The target is a Bacillus alkaline phosphatase, and the sequence used here may represent a single domain of it. The modelled binding site spans several β-strands and their adjoining loops, mixing acidic and polar side chains with small hydrophobic patches.

Target sequence: MIHFQWKSLFQRPNAPQNLRFTSTSKSVTVNWDAVAGADSYNVYRGADKRLDKNVTKPEYSTDGLTPDTKLTINVTSVNESGESAMSEIATKTEAEGGTE

The binder is an antibody Fv, with VH and VL each numbered sequentially rather than by an antibody scheme.

Starting design: VH: EVQLVQSGAEVKKPGSSVKVSCKASGYNFTVYMMHWVRQAPGQGLEWIGEIYPEYDKTNYNQKFKDRATLTVDKSTSTAYMELSSLRSEDTAVYYCARFLFSGDSPRRSAIWGQGTLVTVSS VL: DIQMTQSPSSVSASVGDRVTITCKASQGIGNDLAWYQQKPGKSPKLLIYAANNLASGVPSRFSDSGSGTDFTLTISSLQPEDFATYFCQQVDETPTTFGGGTKVEIK

Backbone model:
């Protein structure tokens, strides 16, 4: 006999975990662990948390940044029931001379 | 049941505009990206752009960014694609689609509207 | 933009034949590839997503192999309902782009 937990079918997904980044002097890539039950992820950038992208993989990249620039990234998970809480990571592009 | 139902075929003159509607039902319209794709007769598929309905966030194929406008009406769960300055090469079937490719939700795969033929002729 | 190069553009085949169709991406896309079947006058139908996942209701004679840049759709034993045009789609980055299509015709 199989039991369903009715509430779990209507719950928002968990917030993304294990956010990490890599960068160049002009770009940032953020990765996180895939979230069970998520259909996609919203990526917000900057201190004002402006929506930048909705992505289906647990990865986000942006370029065209200036060297030594701080960039705050917030990520949520999304499913039929809605959007998770934000998970935040502070990123920074590399200094220009560092990459040669 | 998840459905995307599009407005009917249109015949347009060059230089005019067309606005195609796509009514969604059976899912939470606001939290999934809506895509627009076209297919000229005998041709492959060409992505026009996407809109995230919750925040009206659009992203356009560079080819169409000066002529295409994507909007939504959240109260009716309807997406719209408007293409201006029409010419004969814009004759195509226009599709709305919801693309979902999550490893955790295989039943949420791509869902396409039935297509709207837009014919541009003198 | 990522170009998807699909081959062949057409194939003539008989019922029961094994048919293979390839797509090559201009850069690595991991497993972010979908395959579609399209019949005349109809919208595309998803066959395979994330390069290895058969969509619900799609017969097991359809399969995919590959990753990165080179992908192959295989129809192991062609059936009468399989005569259609097939497209690949990369979903790694926007603009999402499609292969030019392969028309599978009855010999």
């Amino acid at each position: 006999m199989i039991h369903f937990q009715w509430k779990s079918l209507f719950q928002r997904p968990n917030a993304p975990q294990n956010l990490r980044f890599t960068s160049t002097s002009k770009s940032v890539t953020v990765n996180w662990d895939a979230v069970a039950g998520a259909d996609s992820y919203n990526v917000y950038r900057g201190a004002d948390k402006r929506l930048d992208k909705n992505v289906t993989k647990p990865e986000y990249s942006t370029d065209g940044l200036t060297p030594d620039t701080k960039l705050t990234i917030n990520v949520t998970s999304v499913n039929e029931s809605g959007e998770s809480a934000m998970s935040e990571i502070a990123t920074k592009t590399e200094a220009e001379g560092g990459t040669e | 049941e998840v459905q995307l139902v599009q407005s009917g075929a249109e015949v347009k003159k060059p230089g005019s505009s067309v606005k195609v509607s796509c009514k969604a039902s059976g899912y939470n319209f606001t939290v999934y990206m809506m895509h627009w794709v076209r297919q000229a007769p005998g041709q492959g598929l060409e992505w026009i752009g996407e809109i995230y309905p919750e925040y009206d966030k659009t992203n356009y194929n560079q080819k169409f960014k000066d002529r295409a406008t994507l909007t939504v009406d959240k109260s009716t769960s309807t997406a719209y694609m408007e293409l201006s300055s029409l010419r004969s090469e814009d004759t195509a079937v226009y599709y709305c689609a919801r693309f979902l490719f999550s490893g955790d939700s295989p039943r949420r795969s791509a869902i396409w509207g039935q297509g709207t033929l837009v014919t541009v002729s003198s | 933009d990522i170009q998807m190069t699909q081959s062949p553009s057409s194939v003539s085949a008989s019922v029961g034949d094994r048919v293979t169709i390839t797509c090559k991406a201009s850069q690595g896309i991991g497993n972010d590839l979908a395959w579609y079947q399209q019949k005349p006058g109809k919208s595309p139908k998803l066959l395979i997503y994330a390069a290895n996942n058969l969509a619900s209701g799609v017969p097991s004679r359809f399969s995919d192999s590959g990753s990165g840049t080179d992908f192959t759709l295989t129809i192991s034993s062609l059936q009468p309902e399989d005569f259609a045009t097939y497209f690949c789609q990369q979903v790694d980055e926007t603009p999402t782009t499609f292969g030019g299509g392969t028309k599978v015709e009855i010999k």

All structures and outcomes are computational predictions, assessed at the binding interface, rather than measurements.

In the starting model, VH Asn28 and Tyr32 hydrogen-bond to target Glu80, while VH Tyr32, Leu100 and Arg108 engage target Asp39. VH Val31 rests on target Val78, and VH Met33 on target Asn54. VH Tyr52 and Tyr55 cover the strands around target Leu51, and VL Asp32 pairs with target Lys57. Each trial mutates the baseline, meaning the best design so far, and is compared with it.

## Trial 1: VH 32 and 108

Mutating VH Tyr32 to Asn and VH Arg108 to Thr is predicted to be deleterious. In the baseline, the tyrosine hydrogen-bonds to target Asp39 and Glu80, and the arginine forms a salt bridge with Asp39. The variant has no reliably modelled binding mode, possibly because the shorter side chains cannot reach these carboxylates.

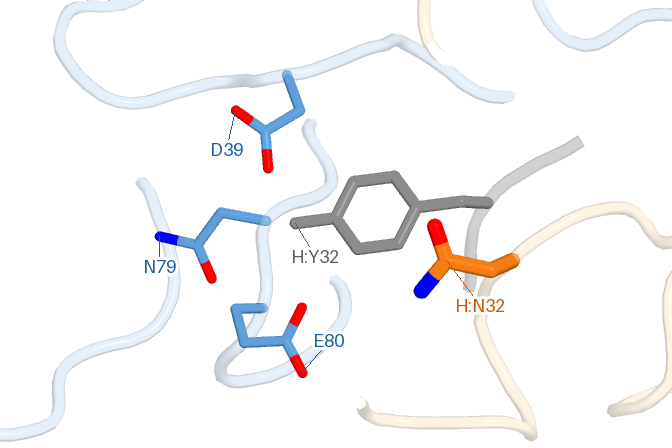
VH Tyr32 to Asn beside target Asp39 and Glu80, with the old side chain gray, the new one orange and target residues blue. Only one of the repeated predictions is pictured each time, with dashes for its possible hydrogen bonds; some don't hold up in repeat predictions, and the text doesn't count them.

## Trial 2: VH 31 and 55

With VH Val31 to Trp and VH Tyr55 to Val, predicted affinity decreases sharply. VH Val31 lies against target Val78, while VH Tyr55 covers target Leu51 and hydrogen-bonds to target Tyr44 and Glu83. The variant cannot be placed with confidence. Crowding by the indole and loss of the hydroxyl are both plausible causes.

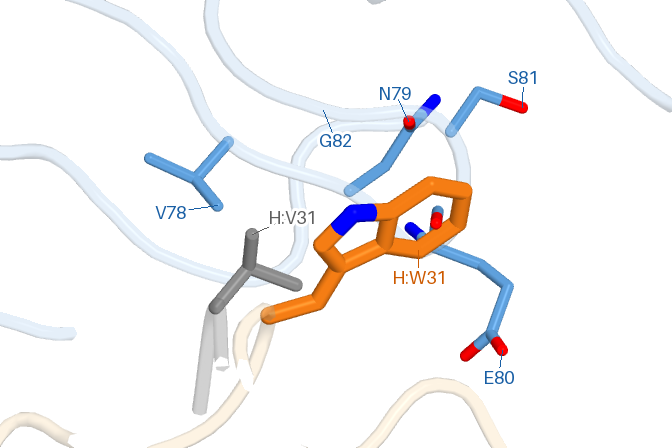
VH Val31 to Trp, overlaid on the baseline pose near target Val78 to Gly82.

## Trial 3: VL 92

The VL Asp92 to Ala variant underperforms in silico. The aspartate has no persistent target contact in this baseline, yet its removal leaves the binding geometry uncertain. The contacts do not explain this result.

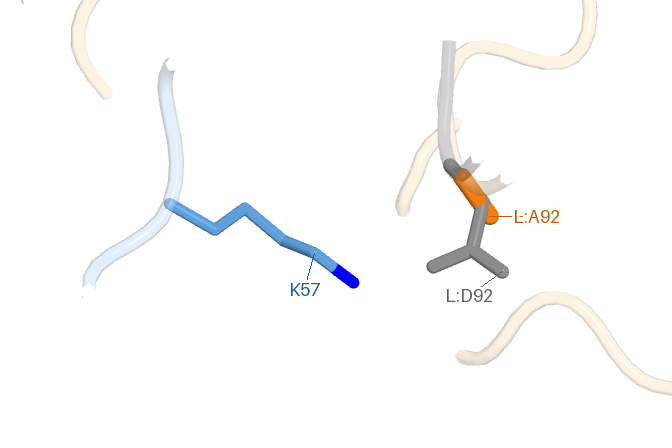
VL Asp92 to Ala, overlaid on the baseline pose near target Lys57.

## Trial 4: VH 27 and 32

Together, VH Tyr27 to Ile and VH Tyr32 to Asp are predicted to be very harmful. VH Tyr27 only grazes target Glu80, whereas VH Tyr32 bonds to both Asp39 and Glu80. No dependable complex emerges. An aspartate here would probably be repelled by these acids, although the isoleucine may also contribute.

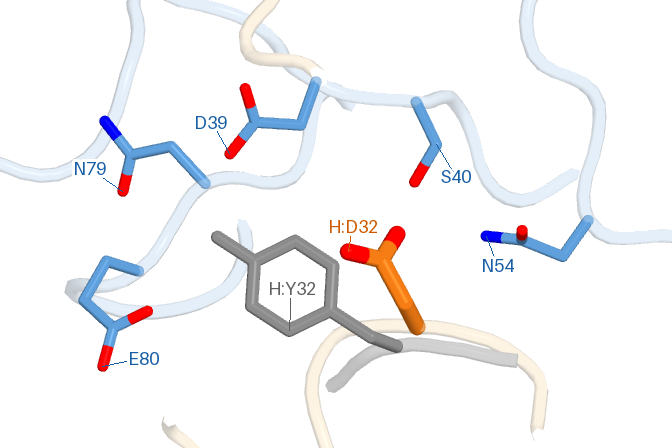
VH Tyr32 to Asp, overlaid on the baseline pose near target Asp39 and Glu80.

## Trial 5: VH 52 and 108

Changing VH Tyr52 to Phe and VH Arg108 to Lys is predicted to be neutral. Phenylalanine loses the hydrogen bond to target Asn42 but still lies against Asn42, Leu51 and Asn54, and lysine preserves the salt bridge to target Asp39. The ring and the positive charge appear sufficient. Neither mutation is retained.

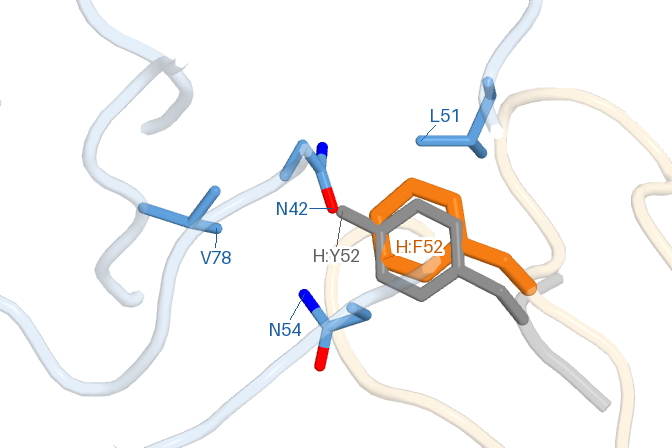
VH Tyr52 to Phe among target Asn42, Leu51 and Asn54.

## Trial 6: VL 32

On mutating VL Asp32 to Tyr, predicted affinity increases. The salt bridge to target Lys57 disappears, and the tyrosine rests against that lysine instead. An aromatic ring can cover lysine's long aliphatic stem, which may be worth more than an ion pair competing with water. This variant becomes the baseline.

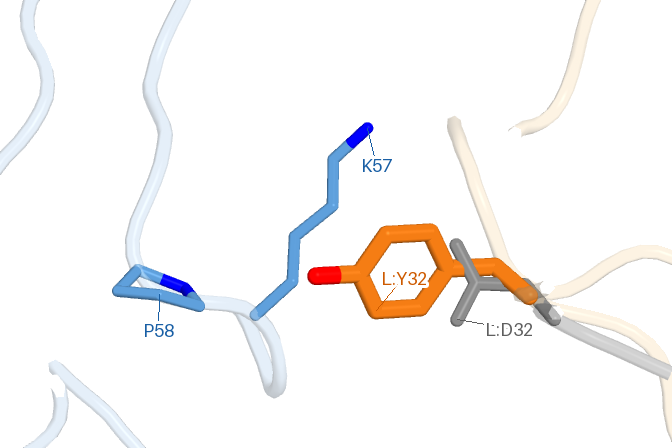
VL Asp32 to Tyr beside target Lys57 and Pro58.

## Trial 7: VH 31, 32 and 52

The combination of VH Val31 to Ile, Tyr32 to Pro and Tyr52 to Asn is predicted to be strongly deleterious. It removes the rings that meet target Asp39 and Glu80 on one side and Asn42, Leu51 and Asn54 on the other, and no credible arrangement is found. Proline may also distort CDR-H1, but the individual effects cannot be separated.

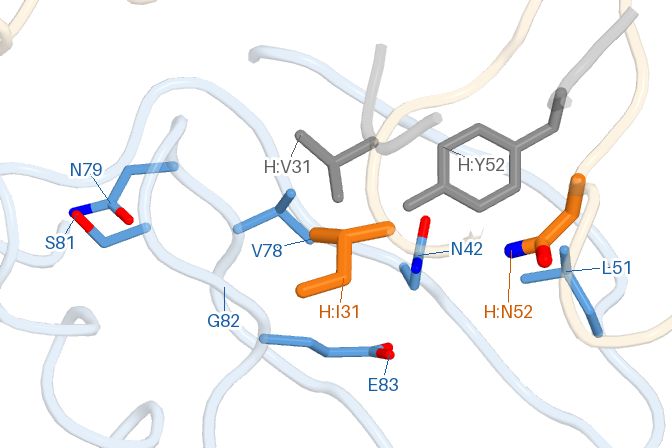
VH Tyr52 to Asn and Val31 to Ile near target Asn42, Leu51 and Val78.

## Trial 8: VH 26, 27 and 55

A variant carrying VH Gly26 to Pro, Tyr27 to Phe and Tyr55 to Glu underperforms by a wide margin in silico. Its placement is unresolved. Of the original residues, only VH Tyr55 has substantial target contacts, and glutamate would put a negative charge near its partner, target Glu83. Replacing a flexible glycine with proline could add backbone strain.

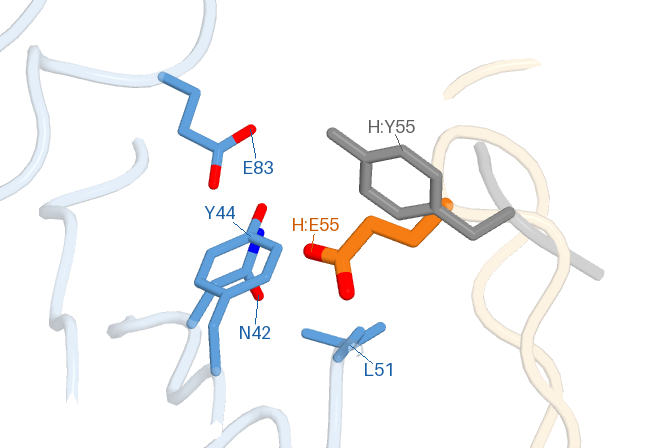
VH Tyr55 to Glu, overlaid on the baseline pose near target Tyr44, Leu51 and Glu83.

## Trial 9: VH 57 and VL 32

Pairing VH Lys57 to Val with VL Tyr32 to Trp is predicted to be harmful. Valine keeps contact with target Leu51 but no longer reaches Asp52, while tryptophan extends from target Lys57 onto Pro58. Either the shorter VH side chain or a poorer fit of the larger VL ring could be responsible.

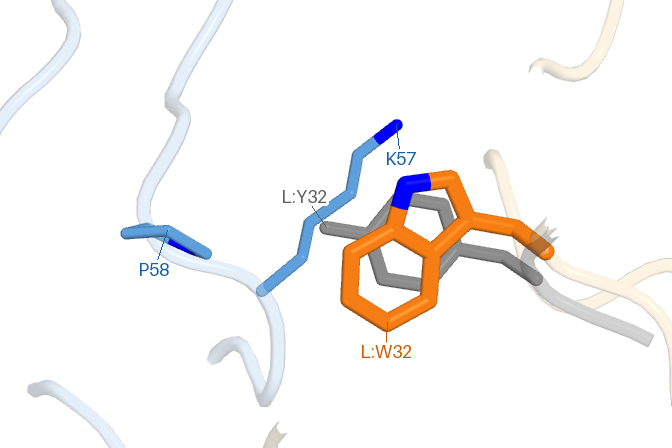
VL Tyr32 to Trp beside target Lys57 and Pro58.

## Trial 10: VH 27

When VH Tyr27 is mutated to Arg, predicted affinity decreases steeply. The tyrosine has only marginal contact with target Glu80, so direct interactions do not explain why the complex becomes ill-defined. The ring may instead support the CDR-H1 conformation that presents VH Asn28 and Tyr32.

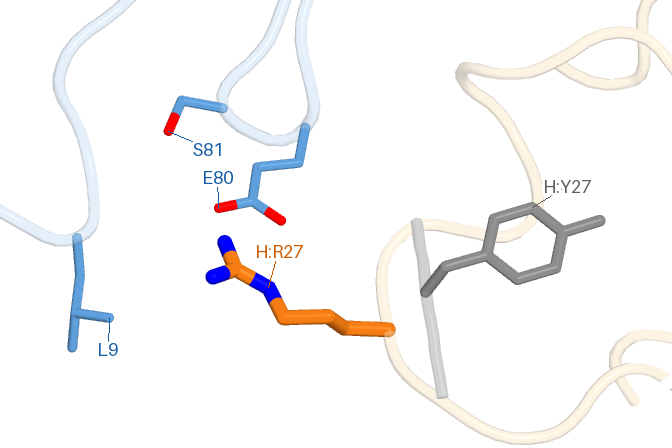
VH Tyr27 to Arg near target Leu9, Glu80 and Ser81.

## Trial 11: VH 102

VH Ser102 to Asn is predicted to be harmless. Serine sits against target Asp39, whereas asparagine hydrogen-bonds to the backbone of target Ala38 and Thr56. The new bonds may only repay the cost of desolvating the amide. The baseline keeps serine.

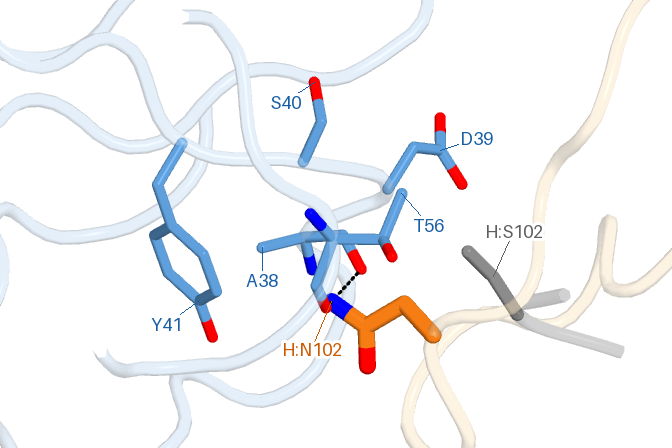
VH Ser102 to Asn among target Ala38, Asp39 and Thr56.

## Trial 12: VH 33

The VH Met33 to Phe variant markedly underperforms in silico. Methionine fits against target Asn54, and with phenylalanine the Fv has no well-defined position on the target. A rigid ring probably cannot occupy the space that suits a slender, flexible chain.

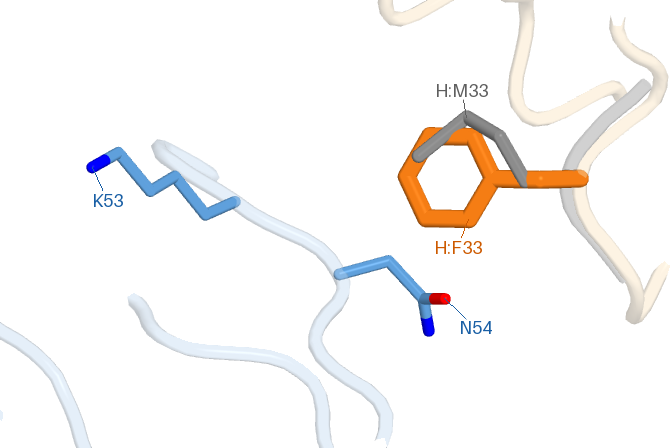
VH Met33 to Phe, overlaid on the baseline pose near target Lys53 and Asn54.

## Trial 13: VH 57 and 107, VL 92

With VH Lys57 to Phe, VH Arg107 to Asn and VL Asp92 to Tyr, predicted affinity is essentially unchanged. Phenylalanine maintains the contacts with target Leu51 and Asp52. The salt bridges that this baseline makes from VH Arg107 to target Glu80 and from VL Asp92 to target Lys57 are lost, although the tyrosine keeps the backbone hydrogen bond and leans on that lysine.

Elsewhere, VH Asp104 gains a backbone bond to target Gly37 and VH Ser105 meets target Asp39, while VH Tyr52 and Leu100 lose contact with target Leu51 and Asp39, respectively. Gains and losses seem to cancel, and the baseline stands.

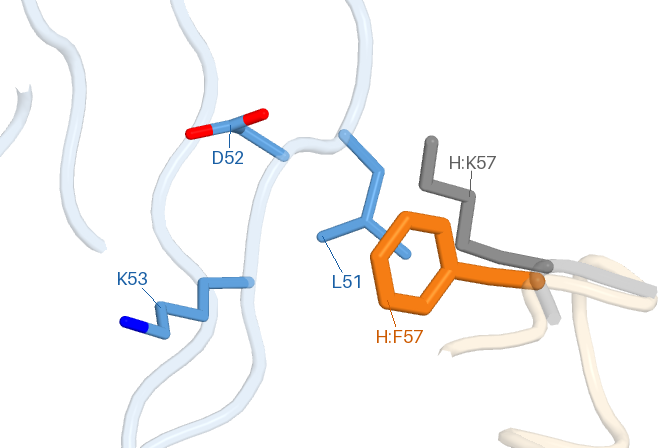
VH Lys57 to Phe beside target Leu51, Asp52 and Lys53.

## Trial 14: VH 101 and 104

Mutating VH Phe101 to Gln and VH Asp104 to Glu is predicted to be beneficial. Neither original residue engages the target consistently. Glutamine now contacts target Asp39, and glutamate lies along target Ala34, Val35 and Ala36, with a main-chain hydrogen bond to Gly37.

VH Ser102 and Ser105 also gain main-chain bonds to target Asp39 and Ala38, respectively, and Ser102 reaches target Thr56, while VH Leu100 leaves Asp39. The benefit may come from CDR-H3 settling along this target loop as a whole. Both mutations are carried forward.

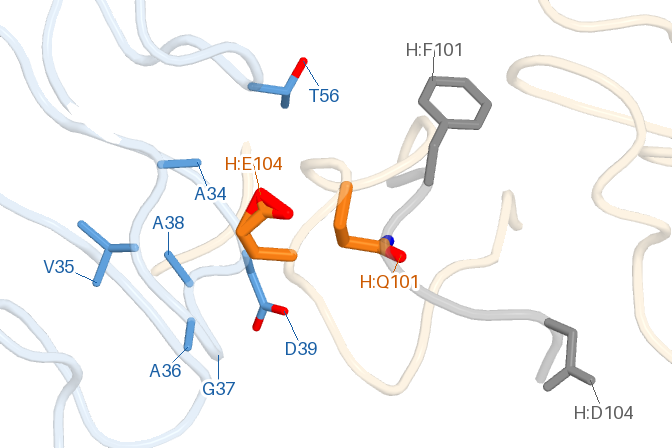
VH Asp104 to Glu and Phe101 to Gln near target Ala34 to Asp39 and Thr56, with the earlier binder overlaid on the variant's pose.

## Trial 15: VH 57, 100 and 107

A variant combining VH Lys57 to Phe, Leu100 to Ala and Arg107 to Asn outperforms the baseline in silico. Phenylalanine adds target Lys53 to the existing contacts with Leu51 and Asp52. Alanine, like leucine, only brushes target Thr56, and asparagine gives up the arginine's salt bridge, here made to target Asp39.

Broader packing may help, but the same mutations at VH 57 and 107 belong to the neutral combination in trial 13. The difference could reflect the alanine, the altered CDR-H3 or the retention of VL Asp92. All three mutations enter the baseline.

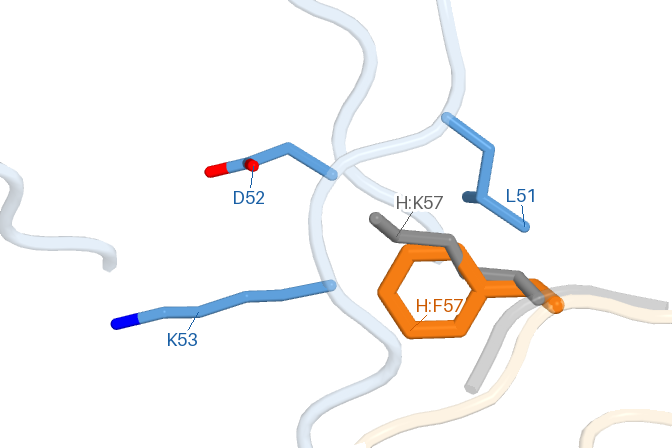
VH Lys57 to Phe alongside target Leu51, Asp52 and Lys53.

## Trial 16: VH 55

VH Tyr55 to Phe is predicted to be highly deleterious. The ring still covers target Leu51 and also contacts Tyr44, but the hydrogen bond to target Glu83 is gone. VH Tyr52 regains target Leu51, while VH Val31 loses target Glu80 and VH Ser105 loses its backbone bond to target Ala38. Since only the hydroxyl is removed, its bond probably helps position the wider interface. The tyrosine stays.

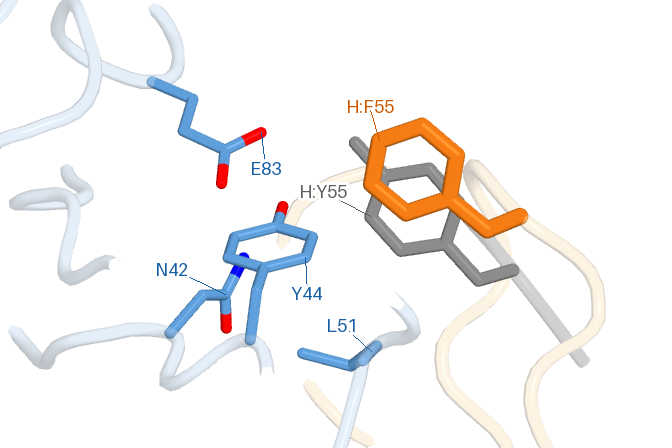
VH Tyr55 to Phe among target Tyr44, Leu51 and Glu83.

## Final design

The best design comes from trial 15 and far outperforms the start in silico. It carries VL Asp32 to Tyr and VH Lys57 to Phe, Leu100 to Ala, Phe101 to Gln, Asp104 to Glu and Arg107 to Asn. Its interface is predicted with confidence.

Final sequence: VH: EVQLVQSGAEVKKPGSSVKVSCKASGYNFTVYMMHWVRQAPGQGLEWIGEIYPEYDFTNYNQKFKDRATLTVDKSTSTAYMELSSLRSEDTAVYYCARFAQSGESPNRSAIWGQGTLVTVSS VL: DIQMTQSPSSVSASVGDRVTITCKASQGIGNYLAWYQQKPGKSPKLLIYAANNLASGVPSRFSDSGSGTDFTLTISSLQPEDFATYFCQQVDETPTTFGGGTKVEIK

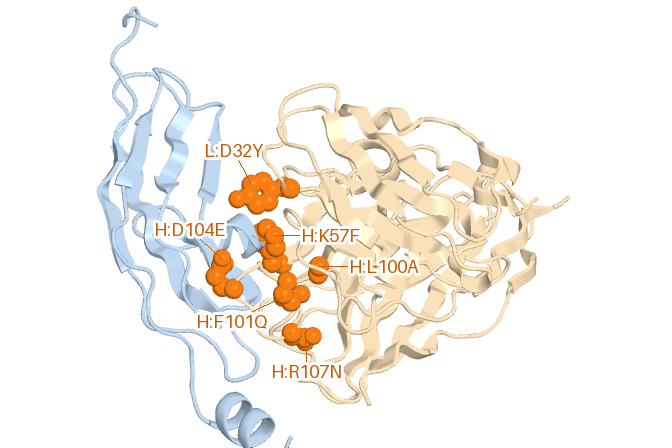
The final complex, with the target pale blue, the binder pale orange and side chains that differ from the start as orange spheres.

## What the predictions favor

At the target's acidic residues, the predictions favor tyrosines that both pack and donate hydrogen bonds: VH Tyr32 at Asp39 and Glu80, and VH Tyr55 at Glu83. Only the latter is tested alone, and its hydroxyl appears critical. At VH 52, an aromatic ring without the hydroxyl seems adequate.

They also favor VL Tyr32 against target Lys57 and, in combination with other mutations, VH Phe57 along target Leu51 to Lys53. CDR-H3 does best with Gln101 and Glu104 together and its backbone paired with target Gly37 to Asp39. Several salt bridges prove dispensable in these models.

The predictions argue against a bulky ring in place of VH Met33, arginine at VH 27 and alanine at VL 92. Variants with short or acidic side chains at VH 32 or 55, or with proline in CDR-H1, also fare poorly, though always alongside other mutations. Even a residue with little target contact, such as VH Tyr27, can be worth preserving.